# Designing an antibody Fv against a KOW domain-containing protein

Target sequence: MKDFLGQDVSVGDRVVITSYGGYGLSKGTIEKINPKTVVVRTSPGKYGTTRKGPEYFVKIQEVTSE

Starting Fv: VH: QVQLVQSGAEVKKPGASVKVSCKASGYNFLYNPIHWVRQAPGQGLEWMGYIIPVFNKTKYHQNFKDRVTMTRDTSISTAYMELSRLRSDDTAVYYCARDNTLDWERRGMDYWGQGTTVTVSS VL: DIVMSQSPSSLSASVGDRVTITCKSSQSLYDSKNKKNFLAWYQQKPGKSPKLLIYWASSRASGVPDRFSGSGSGTDFTLTISSLQPEDFATYYCQQSLRLPTFGQGTKLEIK

The site combines target strand residues, including V16, I17, T18, L25, K27, F57 and V58, with the loop around target Y23 and the tail ending at target E66. In the starting design, VH P33, H35, Y50, I52, D99 and T101 surround target Y23. VH F55, in CDR-H2, lies on a largely hydrophobic patch formed by target F4, I17, T18, L25, Y56, F57 and V58, while CDR-H3 reaches target S26 and K27.

Nothing here is measured in an assay: all structures and effects on binding are model predictions. Numbering is sequential along each chain and follows no antibody scheme. Each variant is made from, and compared with, the best design so far, called the reference.

## 1. VH 31, 50 and 55

VH changes from Y to L at position 31, Y to V at 50 and F to I at 55. Predicted binding is greatly reduced.

In the reference, VH Y31 rests on target V16 and I60, VH Y50 touches target Y23 and hydrogen-bonds to the target G22 backbone, and VH F55 covers the hydrophobic patch. The variant cannot be placed reliably, so its contacts are unknown. Replacing these rings with smaller side chains probably removes too much packing surface.

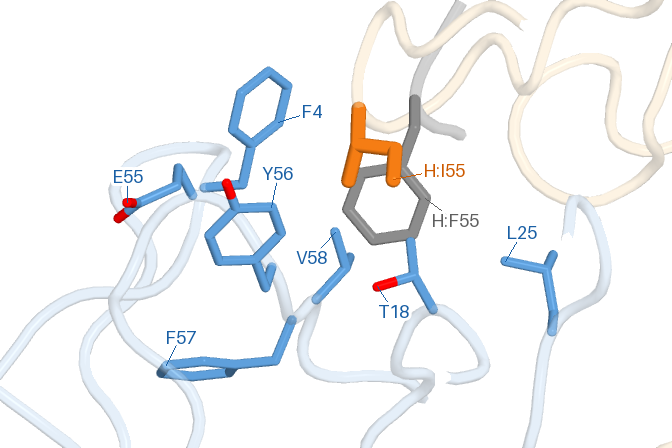
VH F to I at position 55 near target F4, L25 and F57, with the old side chain gray, the new one orange and target residues blue. In every panel, a dashed line is a polar contact in that particular model; only those that persist from model to model count as bonds in the text.

## 2. VH 33, 54, 99 and 105

The VH mutations are P to V at position 33, V to I at 54, D to E at 99 and E to P at 105. This variant is predicted to bind better and becomes the reference.

The larger VH I54 keeps target V58 and also reaches target L25. VH V33 still touches target Y23, VH E99 keeps the hydrogen bond to it, and VH 105 remains out of contact. Elsewhere, VH T101 gains contact with target G24 and a hydrogen bond to the target L25 backbone, and VH D103 forms a salt bridge with target K27. These gains may outweigh the lost backbone hydrogen bond from VH Y27 to target S65, though no single mutation can be credited.

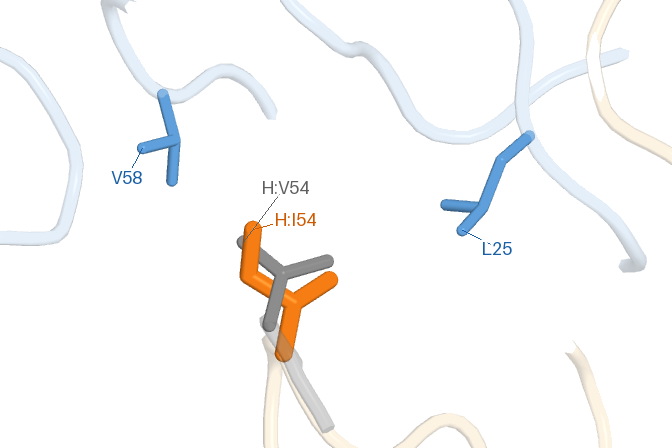
VH V to I at position 54, beside target L25 and V58.

## 3. VH 27 and VL 61

Y to N at VH position 27 is paired with A to E at VL position 61. Predicted binding is improved, and both mutations are carried forward.

Neither position holds a stable contact with the target before or after. VH I52 newly touches target G24 and VH R106 touches target G22, so the effect may be indirect.

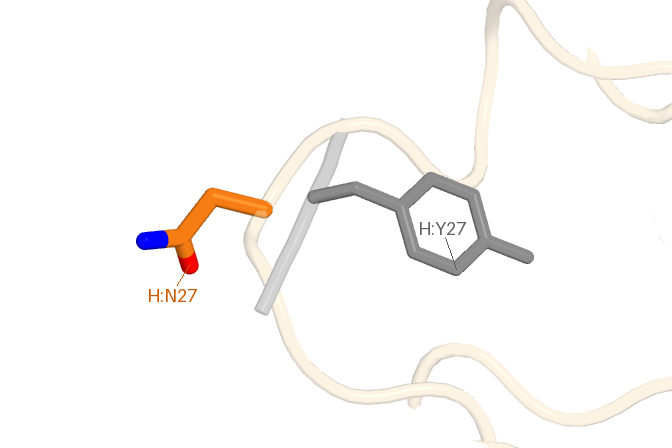
VH Y to N at position 27, with the old binder overlaid on the new pose and no target residue near enough to draw.

## 4. VH 55, 99 and 101

This variant takes VH from F to I at position 55, E to Q at 99 and T to N at 101. It is expected to be a much weaker binder.

The original side chains hold the hydrophobic patch, target Y23 and the target L25 backbone, respectively. No dependable structure emerges for the variant, so the loss cannot be traced to any one of them.

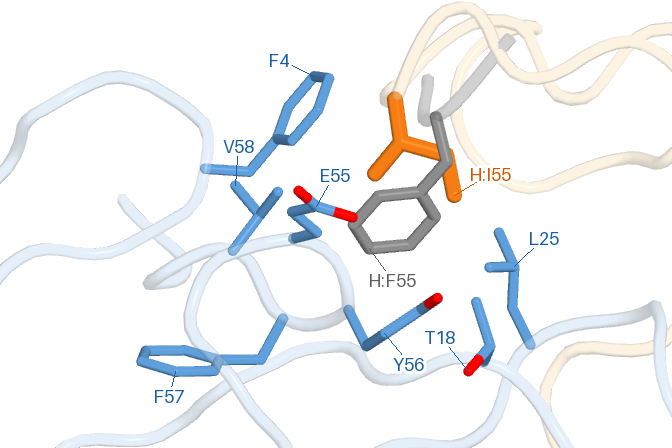
VH F to I at position 55, with target F4, T18, L25 and V58.

## 5. VH 33, 50 and 106, and VL 100

VH receives V to I at position 33, Y to H at 50 and R to Q at 106, and VL receives L to I at 100. The result is far inferior by the score.

All three original VH residues lie against target Y23. In the variant the pose shifts: VH I33 only grazes target G24 and L25, and VH Q106 loses contact. VH H50 hydrogen-bonds to the backbone of target Y23 and VL I100 touches that residue, but VH H35 and E99 let go of it. The new contacts apparently cannot replace the original pocket.

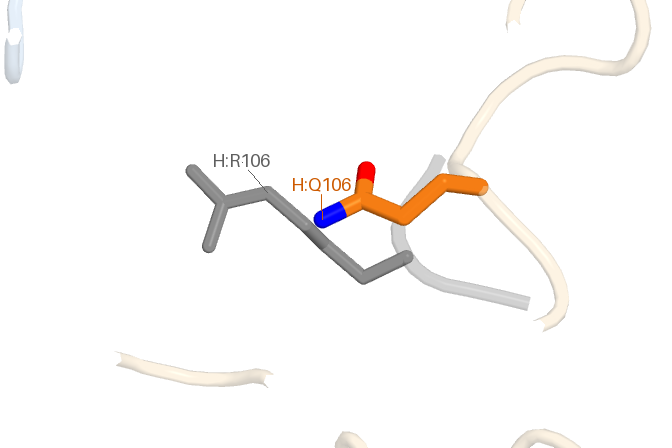
VH R to Q at position 106, with the old binder superimposed on the new pose and no target residue within drawing range.

## 6. VH 28, 55 and 104

Here VH has N to T at position 28, F to L at 55 and W to E at 104. Predicted binding is reduced.

VH L55 retains target F4, Y56, F57 and V58 but loses target V16, I17, T18, L25 and E55, suggesting that leucine cannot span the patch as a flat ring does. VH 28 also loses its contact with target E66, while VH 104 has no lasting contact in either design.

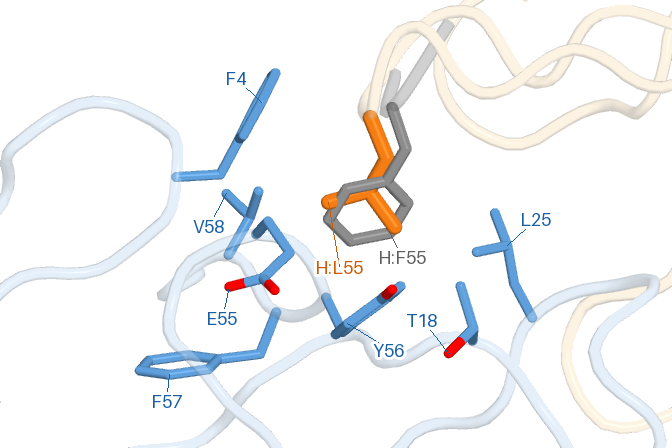
VH F to L at position 55, near target F4, L25, Y56 and F57.

## 7. VH 31, 55, 98 and 102

The VH mutations are Y to W at position 31, F to Y at 55, R to K at 98 and L to Q at 102. Together they are predicted to diminish binding sharply.

In the reference, VH Y31 and F55 make hydrophobic contacts, VH R98 forms a salt bridge with target E66, and VH L102 lies across target V16, L25, S26 and K27. The variant's placement is too uncertain to read. Adding polar groups at VH 55 and 102 could be costly, but so could the other changes.

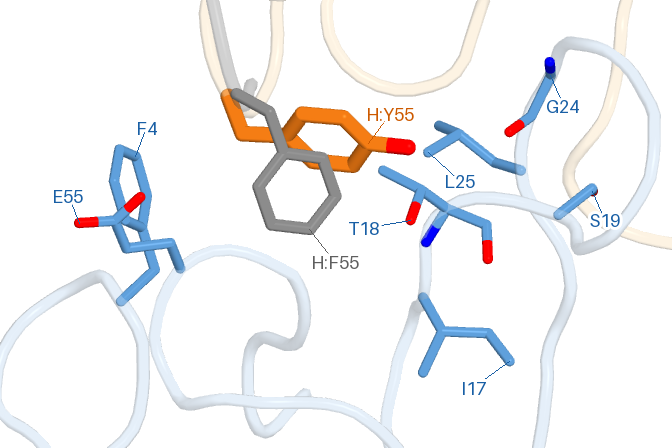
VH F to Y at position 55, overlaid on the earlier design's pose near target I17, T18, S19 and L25.

## 8. VH 103 and 104, and VL 34

VH changes from D to E at position 103 and W to Y at 104, and VL from N to D at 34. The variant is expected to be a stronger binder and is the new reference.

VH E103 keeps the salt bridge with target K27 and also touches target S65, plausibly through its extra methylene. VH 104 and VL 34 make no steady contact before or after, though they may contribute indirectly. VH R106 loses target G22 and its hydrogen bond to the target Y23 backbone.

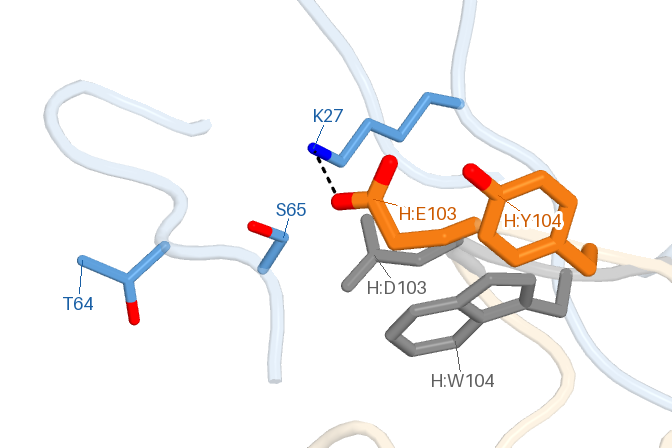
VH D to E at position 103 and W to Y at 104, with target K27, T64 and S65.

## 9. VH 101 and 102, and VL 99

This variant combines T to W at VH position 101, L to W at VH 102 and R to W at VL 99. It is predicted to bind far worse.

VH W101 touches target G24 and L25 but lacks threonine's hydrogen bond to the backbone. VH W102 engages only target K27, giving up leucine's broad contact, and VL 99 loses a marginal contact with target Y23. The pose shifts, suggesting that the bulky rings fit poorly against the strand.

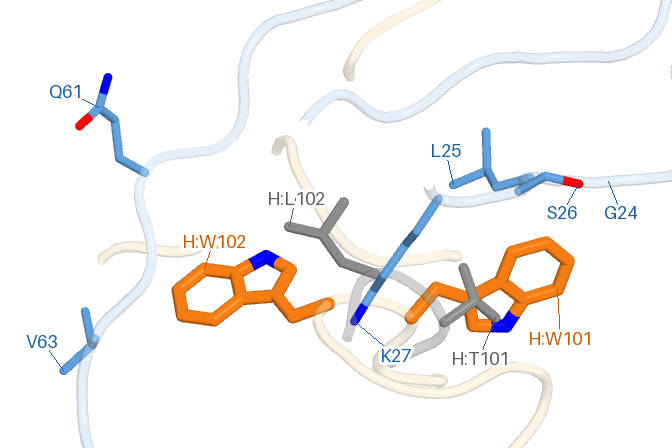
VH T to W at position 101 and L to W at 102 near target G24 through K27, with the old binder overlaid on the new pose.

## 10. VH 55 and 106

With VH changed from F to L at position 55 and R to K at 106, predicted binding is greatly reduced.

Of the whole patch, VH L55 now touches only target F4, and VH K106 loses arginine's contact with target Y23. Both mutations are chemically conservative, yet they appear to loosen separate parts of the interface.

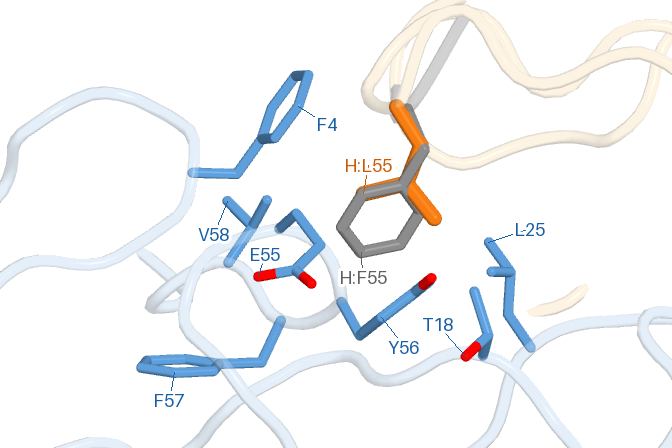
VH F to L at position 55, shown with target F4, T18, F57 and V58.

## 11. VH 28 and 32

VH takes N to L at position 28 and N to E at 32. Predicted binding is essentially unchanged, and the reference stays.

VH 28 trades a hydrogen bond to the target T64 backbone for nonpolar contact with target V63, while VH 32 loses its hydrogen bond to target E66. Either these tail contacts matter little or the changes offset each other.

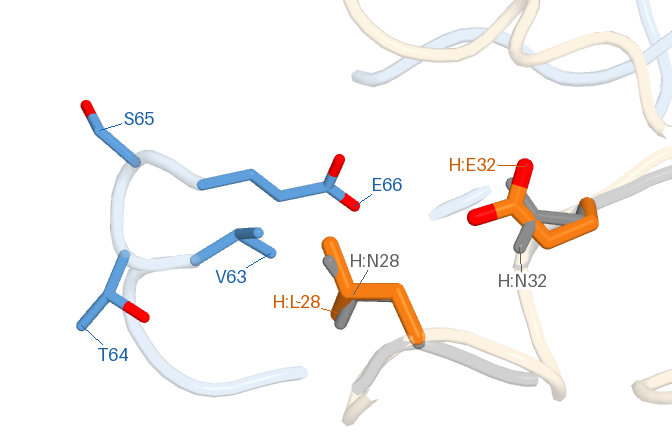
VH N to L at position 28 and N to E at 32, beside target V63 through E66.

## 12. VH 28 and 54

N to Y at VH position 28 accompanies I to F at VH 54. The pair is inferior to the reference by the score.

VH Y28 rests on target E66 and loses the bond to the target T64 backbone. VH F54 leaves target L25 for target F4, L5 and V58, and VH F55 loses target I17. A second ring may disturb the seating of its neighbour.

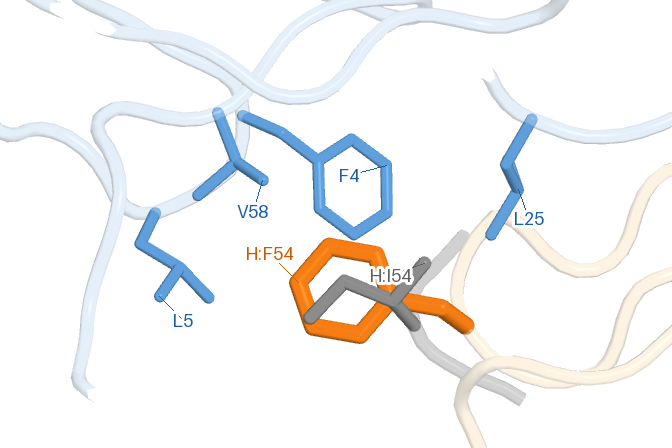
VH I to F at position 54, with target F4, L5, L25 and V58.

## 13. VH 55 and 101

The VH mutations F to I at position 55 and T to N at 101 are predicted to diminish binding severely.

They alter the residue covering the patch and the one bonded to the target L25 backbone, and no trustworthy pose results. This repeats variant 4 with VH E99 intact, so a large predicted loss does not require changing that residue.

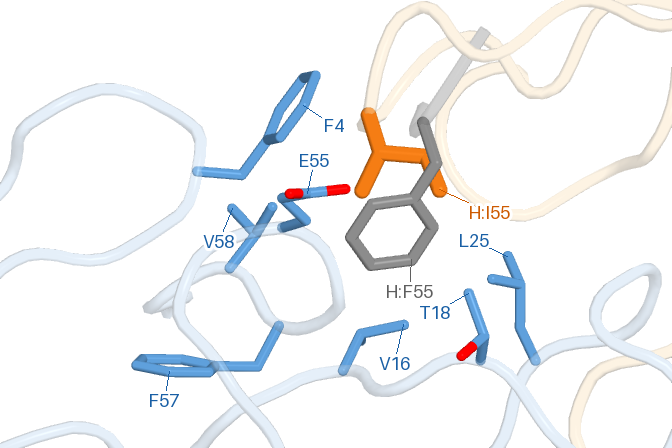
VH F to I at position 55, near target F4, V16, L25 and F57.

## 14. VH 33, 50 and 54

VH changes from V to S at position 33, Y to D at 50 and I to L at 54. The variant is expected to be a far weaker binder.

VH S33 and D50 no longer touch target Y23, and VH H35 and E99 lose it too. Small polar side chains probably leave the ring without enclosing walls. VH 54 also moves from target L25 to target V16 and V58.

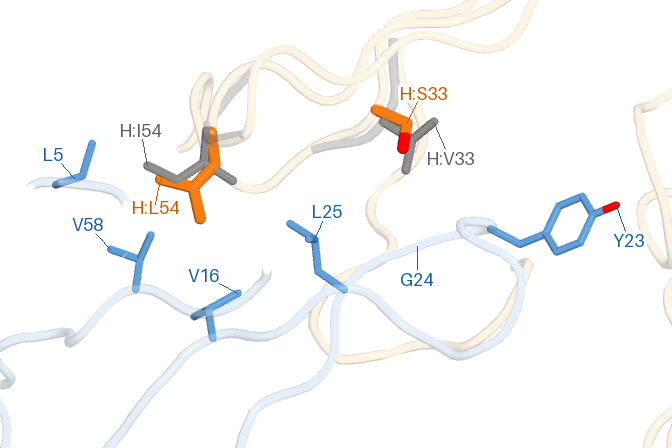
VH I to L at position 54 and V to S at 33, with target V16, Y23, L25 and V58.

## 15. VH 32 and 102

Carrying N to R at VH position 32 and L to N at VH 102, this variant is predicted to bind worse.

VH R32 loses the hydrogen bond to target E66 and brings a positive charge close to target K27. VH N102 replaces leucine's packing with hydrogen bonds to target K27 and E66. The pose shifts, separating VH V33 from target Y23 and VH I54 from target L25. Repulsion and lost hydrophobic contact may both contribute.

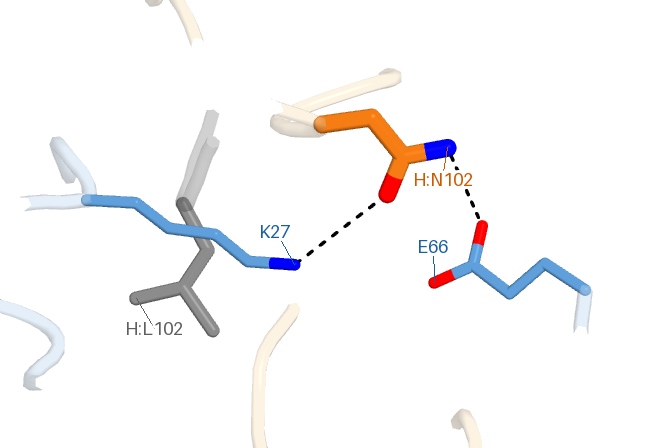
VH L to N at position 102 near target K27 and E66, with the old binder overlaid on the new pose.

## The resulting design

Variant 8 is the best overall and also carries the mutations of variants 2 and 3. It is predicted to bind far better than the start, with moderate confidence in the modelled interface.

Final Fv: VH: QVQLVQSGAEVKKPGASVKVSCKASGNNFLYNVIHWVRQAPGQGLEWMGYIIPIFNKTKYHQNFKDRVTMTRDTSISTAYMELSRLRSDDTAVYYCARENTLEYPRRGMDYWGQGTTVTVSS VL: DIVMSQSPSSLSASVGDRVTITCKSSQSLYDSKDKKNFLAWYQQKPGKSPKLLIYWASSRESGVPDRFSGSGSGTDFTLTISSLQPEDFATYYCQQSLRLPTFGQGTKLEIK

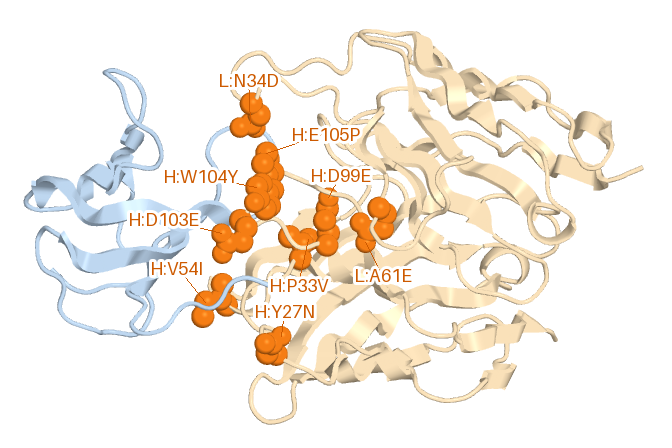
The final complex, with the target pale blue, the binder pale orange and side chains that differ from the start as orange spheres.

## What the predictions favor

The predictions favor phenylalanine at VH 55, spread across the hydrophobic patch, with isoleucine beside it at VH 54. Every variant with isoleucine, leucine or tyrosine at VH 55 has reduced predicted binding, although these mutations, like all the others, are only tried in combination.

Around target Y23, they favor a pocket lined by VH V33, H35, Y50 and R106, with a hydrogen bond from acidic VH E99. Along the adjoining strand, they favor a small hydrogen-bonding threonine at VH 101, an aliphatic leucine at VH 102 and an acidic residue at VH 103 facing target K27. Hydrogen bonds from VH 28 and 32 to the target's tail appear more negotiable.

The changes to avoid, by these predictions, are small polar residues at VH 33 and 50, bulky rings at VH 54, 101 and 102, a polar side chain at VH 102, and positive charge near target K27.